# Substitutions in a minibinder against a 2'-5' RNA ligase family protein

The target is a 2'-5' RNA ligase family protein from Chloroflexota.

Target sequence: MGDASLELIVYACPTGPLADQLDAYYARVRAEHGPNAAHRYPPHITLVGFFRDAPTALPIYVNAAAEALRAAPRPPSITITGAMFEPSFHGLLIESPWLKDLARAFAWLAQSAGRREALRLKDWLHLSLAYEFPPEQHVALATLGRAMVDVAAPVRWELRLYERSGADEWRCHYTSPCA

Starting minibinder: MRVNIEGVSKAQAIELLEEAAELEGDDDDGDVIRALIKALEESDDPERIARIKRFAFEQVLAPQFGLELV

All structures and binding outcomes described here were predicted by computation, not measured.

## D26S+D29W

Predicted binding after D26S+D29W was greatly reduced, and no reliable complex emerged. In the binder's second helix, Asp29 had formed a salt bridge with target Lys122 and a hydrogen bond with target His126, whereas loop residue Asp26 only grazed the target. Tryptophan may have been too bulky for this polar site. The starting sequence remained the working design.

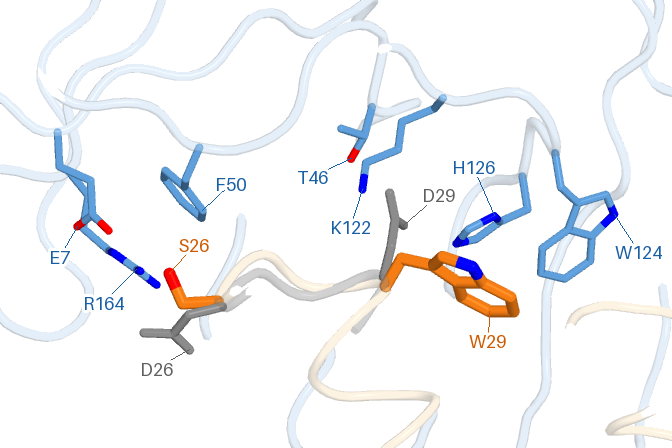
D29W and D26S near target Lys122, His126 and Arg164, with old side chains gray, new ones orange and target residues blue. Here and below, any dashes link polar atoms that lie close in one sampled model; a bond that most other predictions lack is treated as absent in the text.

## E24D+D27E+Q59N

The E24D+D27E+Q59N mutant was expected to bind more weakly than the working design, and its placement was uncertain. Binder Glu24, in the first helix, and Asp27, in the loop, had both paired with target Lys122, while Gln59, in the third helix, lay against target Trp124. Each substitution preserved chemistry but altered length, suggesting that reach mattered somewhere among them.

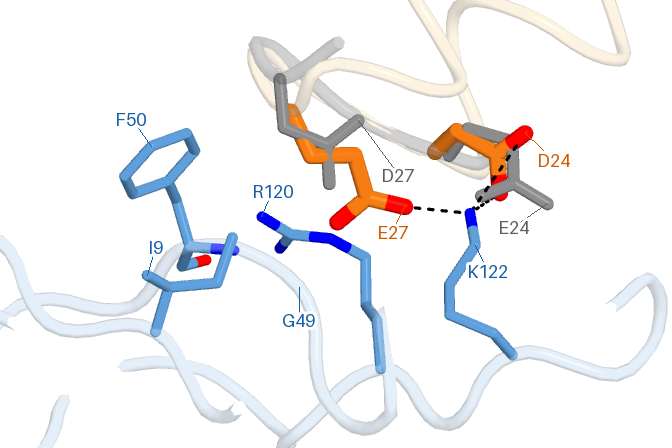
D27E and E24D beside target Phe50, Arg120 and Lys122.

## D26W+D27I+D28M

Modelled with the target, D26W+D27I+D28M appeared a far weaker binder, with no dependable pose. Three consecutive binder aspartates became hydrophobic. This removed the groups through which Asp27 paired with target Lys122 and Asp28, in the second helix, hydrogen-bonded to target His44, probably leaving those polar partners unsatisfied.

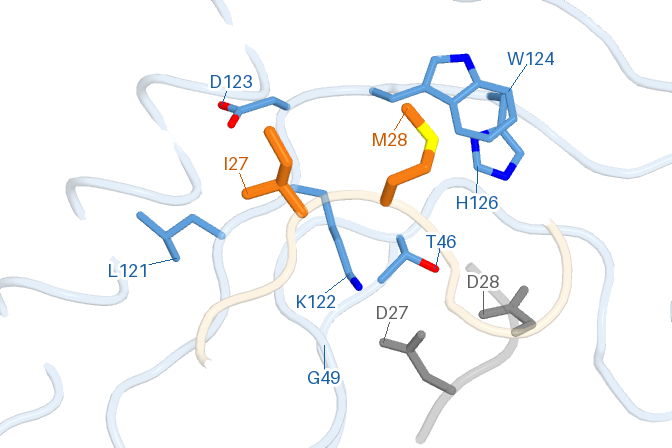
D28M and D27I laid onto the earlier design's pose, near target Thr46, Lys122 and His126.

## D27Y+V32F

In the D27Y+V32F mutant, predicted recognition of the target was much poorer, and no position could be assigned with confidence. Binder Val32, in the second helix, had nestled against target Phe89, Trp124 and Tyr131. Phenylalanine may have overfilled that space, while tyrosine at position 27 could not supply the salt bridge to target Lys122.

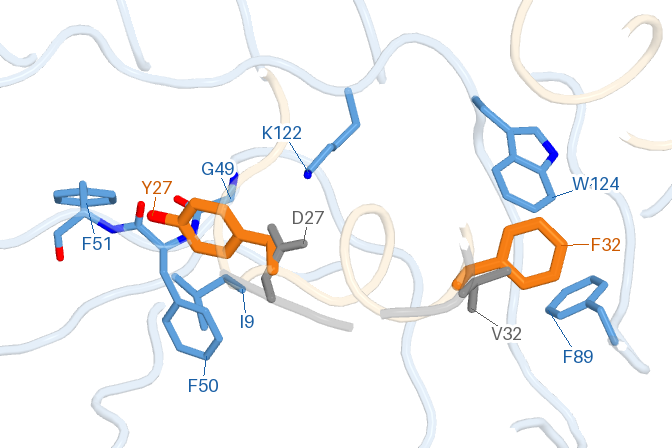
V32F and D27Y laid onto the earlier design's pose, near target Phe50, Phe89 and Trp124.

## E24P+D29E+A35L

Computed binding after E24P+D29E+A35L fell sharply, leaving the complex ill defined. Binder Glu24 had held target Lys122 by both a salt bridge and a backbone hydrogen bond; proline lacks the charge and may have distorted the helix. The longer acid at position 29, or added bulk where Ala35 skimmed target Ser88 and Glu132, could also have contributed.

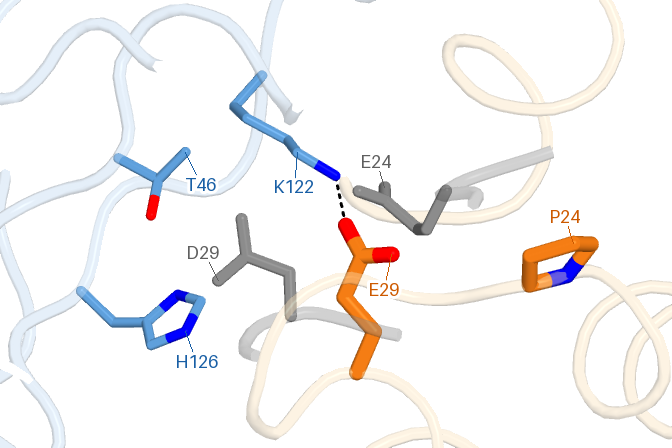
D29E and E24P beside target Thr46, Lys122 and His126.

## L23I+D28G+F55S

Weaker binding was predicted for L23I+D28G+F55S, which had no convincing pose. Binder Phe55, in the third helix, had rested on target Met84, Glu86, Phe89 and Trp124, a largely nonpolar patch that serine could hardly cover. Glycine also removed the Asp28 side chain that bonded to target His44. Binder Leu23 had been peripheral.

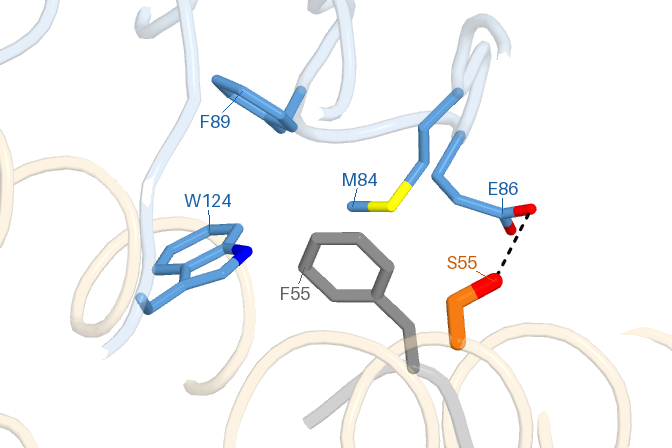
F55S facing target Met84, Glu86, Phe89 and Trp124.

## G25S+A39G

The modelled G25S+A39G mutant seemed a weaker binder and could not be placed reliably. Binder Gly25 and Ala39 had only brushed target Arg120 and Ser88, respectively, so contacts offered little explanation. Removing a flexible glycine from the loop, or introducing one into the second helix, may have disturbed the fold.

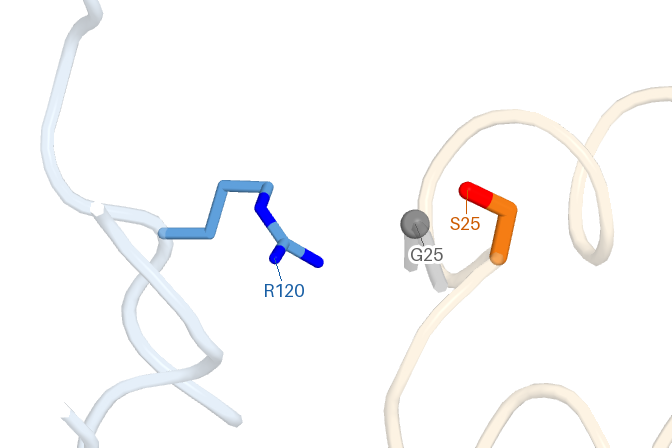
G25S near target Arg120.

## D26L+F55P

In D26L+F55P, computed recognition was poorer and the binding mode unresolved. Binder Asp26 had only been near target Phe50 and Arg164, making Phe55 the likelier loss. Proline removed the ring that met target Phe89 and Trp124 and, lacking an amide hydrogen, probably disrupted the third helix.

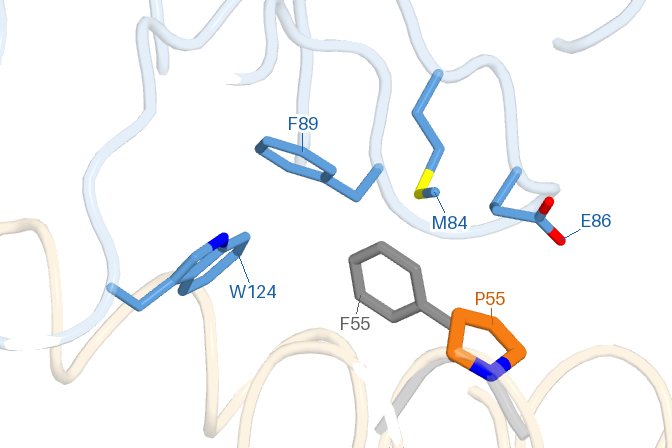
F55P laid onto the earlier design's pose, facing target Met84, Phe89 and Trp124.

## D27W+D28M+R51K

Predicted binding after D27W+D28M+R51K was much reduced, with no trustworthy complex. Lysine kept the charge with which binder Arg51, in the third helix, had paired with target Glu86. The more drastic change, and the more plausible cause, was the loss of the carboxylates that engaged target Lys122 and His44.

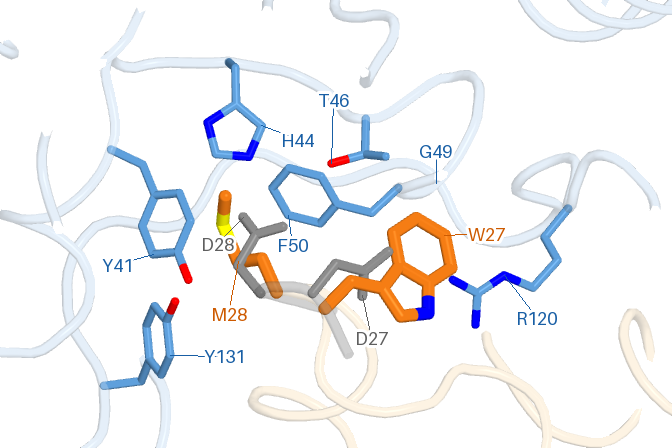
D27W and D28M near target Tyr41, His44 and Phe50.

## D29H+S43T+R51E

The D29H+S43T+R51E mutant was expected to bind far more strongly, and it became the working design. Binder His29 still lay against target Lys122 and His126, but exchanged the aspartate's salt bridge and hydrogen bond for a hydrogen bond to the backbone of target Trp124. Neighboring Asp28 switched its hydrogen bond from target His44 to His126, and binder Leu23 gained a backbone hydrogen bond with target Arg120.

Binder Glu51 lost the salt bridge to target Glu86, and Thr43 made no persistent contact. Removing a charge from the crowded acidic stretch may have let it settle better, although no substitution was tested alone.

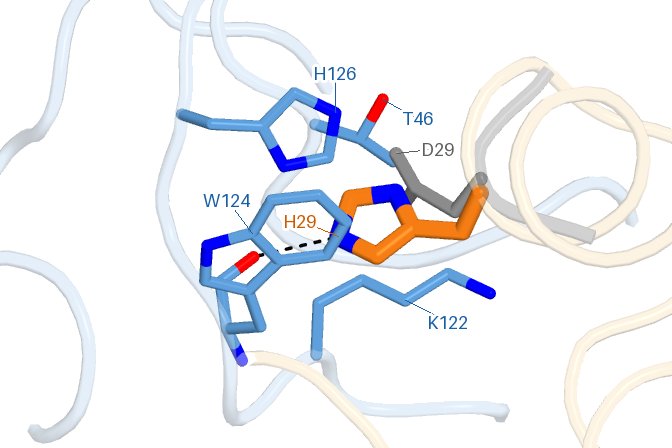
D29H among target Thr46, Lys122, Trp124 and His126.

## E24F+D27Y+R48N

When modelled, E24F+D27Y+R48N appeared a far weaker binder than the new working design and lacked a credible pose. Aromatic rings replaced both binder acids that paired with target Lys122, presumably leaving its charge poorly compensated. Binder Arg48 had made only glancing contact with target Pro87.

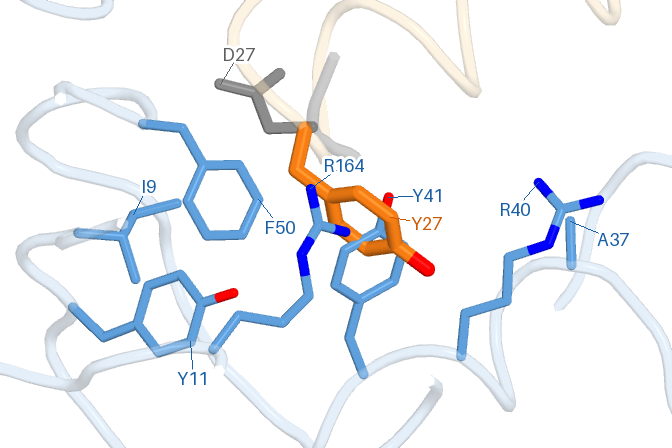
D27Y laid onto the earlier design's pose, near target Arg40, Tyr41 and Phe50.

## Q12E+L36A+A56S

In Q12E+L36A+A56S, predicted recognition was better, and all three substitutions were carried forward. Binder positions 12 and 56 had no lasting target contact, and Ala36, like the leucine before it, only skimmed target Ser88. Elsewhere, binder Ala35 came to rest on target Tyr131 and Ile52 on target Pro87, while Arg54 lost a salt bridge to target Glu86. The smaller residue at position 36 may have let the helices seat differently.

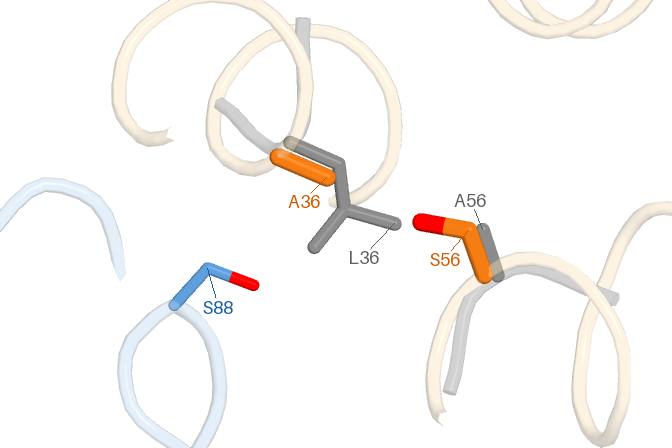
L36A and A56S, with target Ser88.

## F55L+Q59W

Computed binding after F55L+Q59W dropped steeply, and the pose became uncertain. Binder Gln59 had lain against target Met84 and hydrogen-bonded to target Trp124. Tryptophan brought bulk without the amide, while leucine at position 55 offered the same patch less surface than phenylalanine. Hydrophobicity alone was apparently insufficient here.

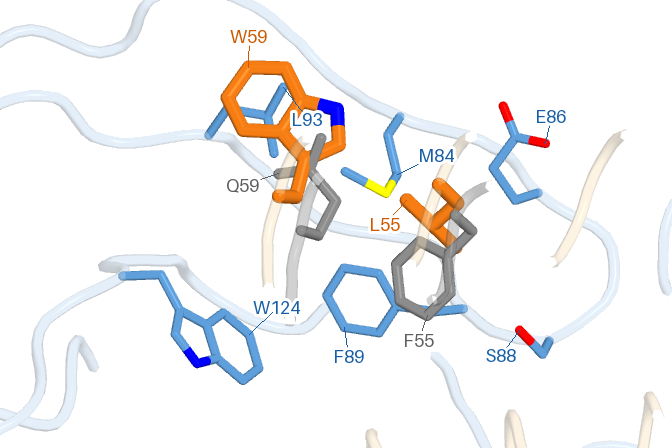
Q59W and F55L facing target Met84, Phe89 and Trp124.

## D28L+H29D+E42M

The D28L+H29D+E42M mutant was predicted to bind far more weakly, with no secure placement. By now, binder Asp28 hydrogen-bonded to target His126, Ser128 and Tyr131, a network that leucine's side chain could not join. Restoring Asp29 did not compensate, and binder Glu42 had made no steady contact.

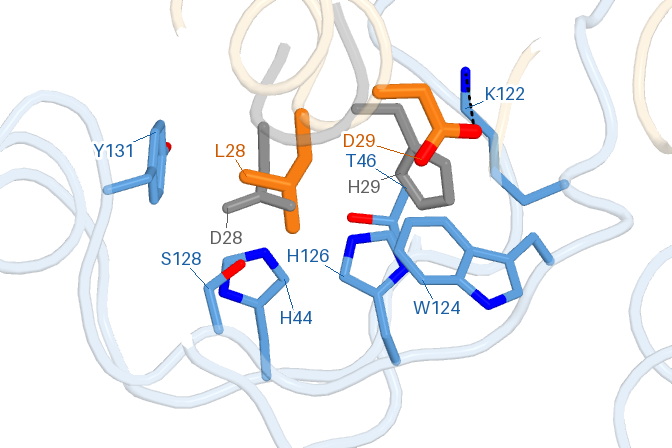
D28L and H29D near target His44, His126, Ser128 and Tyr131.

## E24D+V60E

In its modelled complex, E24D+V60E appeared a far weaker binder. Yet binder Asp24 kept the salt bridge and backbone hydrogen bond to target Lys122, Glu60 still touched target Trp124, and binder His29 gained packing against that tryptophan. The contacts therefore did not explain the decline, although replacing valine with a charge beside the indole ring may have been costly.

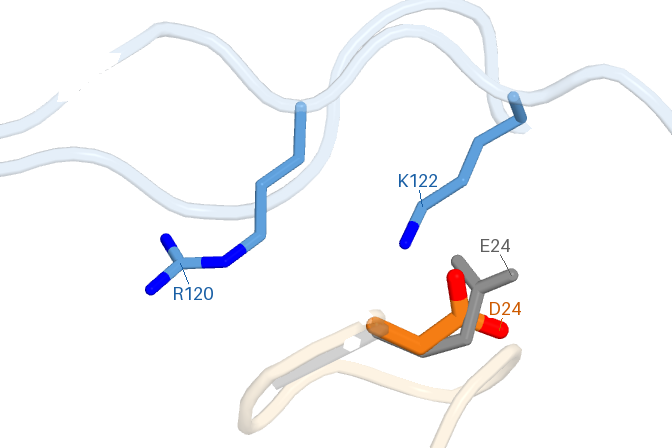
E24D beside target Arg120 and Lys122.

## E24K+A35S+A36G

In E24K+A35S+A36G, predicted recognition was much poorer, and no reliable pose was found. Lysine at binder position 24 would be expected to repel target Lys122. Serine added polarity where binder Ala35 had met target Tyr131 and Glu132, and Gly36 may have loosened the second helix.

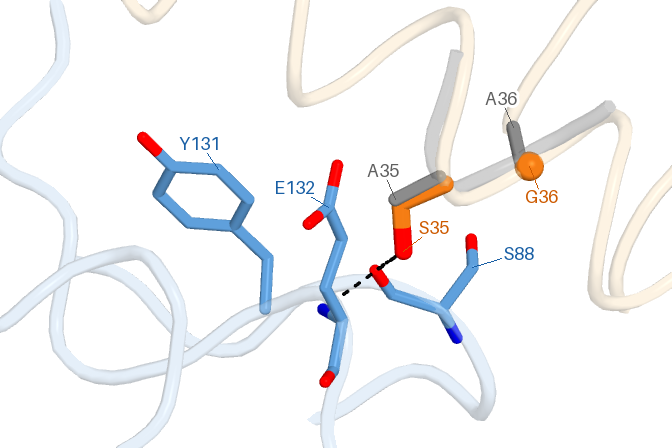
A35S and A36G near target Ser88, Tyr131 and Glu132.

## R54K+Q64M

Predicted binding after R54K+Q64M improved, and this mutant became the working design. Both positions lay in the binder's third helix, and neither touched the target consistently before or after substitution. The contacts gave no reason for the gain.

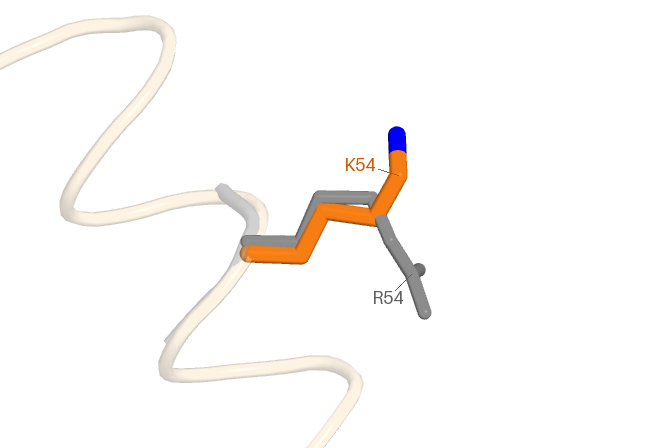
R54K, with no target residue close enough to be drawn.

## H29S+E51R

The H29S+E51R mutant was expected to bind on par with the working design, which was retained. Binder Ser29 still touched target Lys122 but gave up histidine's packing on target Thr46 and His126 and its hydrogen bond to the Trp124 backbone. Binder Arg51 regained the salt bridge to target Glu86, and Glu24 gained packing on target Lys122. These changes may have offset one another; evidently, histidine was not indispensable.

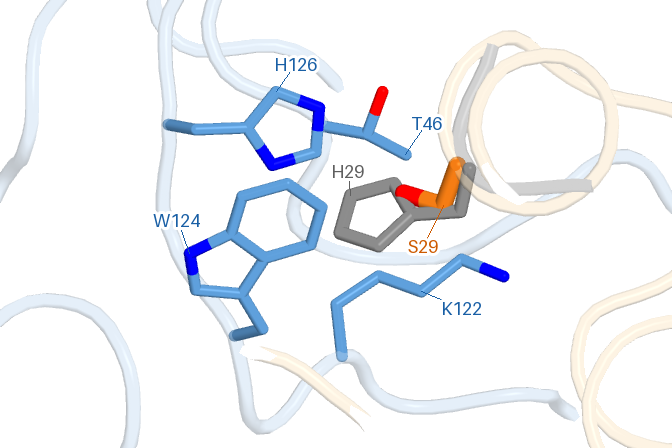
H29S near target Thr46, Lys122, Trp124 and His126.

## What the predictions favor

The best design combined Q12E+D29H+L36A+S43T+R51E+R54K+A56S+Q64M. Its predicted binding was far better than that of the starting sequence, and its interface was modelled with confidence.

Final minibinder: MRVNIEGVSKAEAIELLEEAAELEGDDDHGDVIRAAIKALEETDDPERIAEIKKFSFEQVLAPMFGLELV

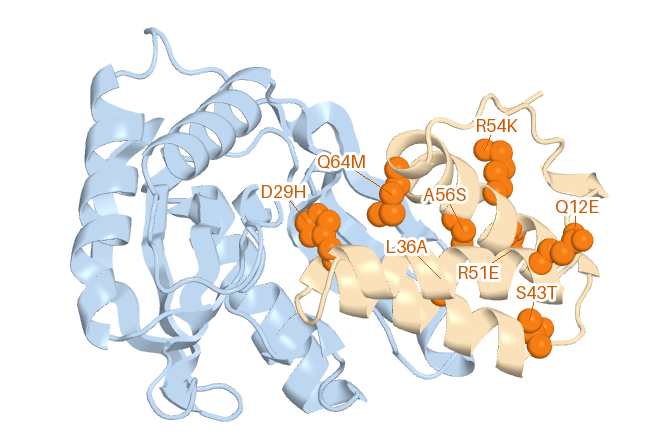
The final complex, with the target pale blue, the binder pale orange and side chains that differ from the start shown as orange spheres.

Because substitutions always came in groups, preferences at single positions remain inferences. The predictions favor acids at binder positions 24 and 27 to pair with target Lys122, and aspartate at 28 to hydrogen-bond with target His126, Ser128 and Tyr131. In the final model, binder Asp26 and Asp31 added salt bridges to target Arg164 and Arg40. Position 29 suited histidine, or serine when accompanied by Arg51; position 51 accommodated either charge.

On the nonpolar side, the predictions favor binder Phe55 against target Met84, Phe89 and Trp124, with compact Val32 and Val60 and hydrogen-bonding Gln59 also meeting Trp124. Alanine suited binder positions 35 and 36, near target Tyr131 and Ser88, respectively.

They disfavor hydrophobic replacements in the acidic stretch, a positive charge at position 24, extra bulk at 32 or 59, a smaller residue at 55, a charge at 60, and new prolines or glycines in the helices.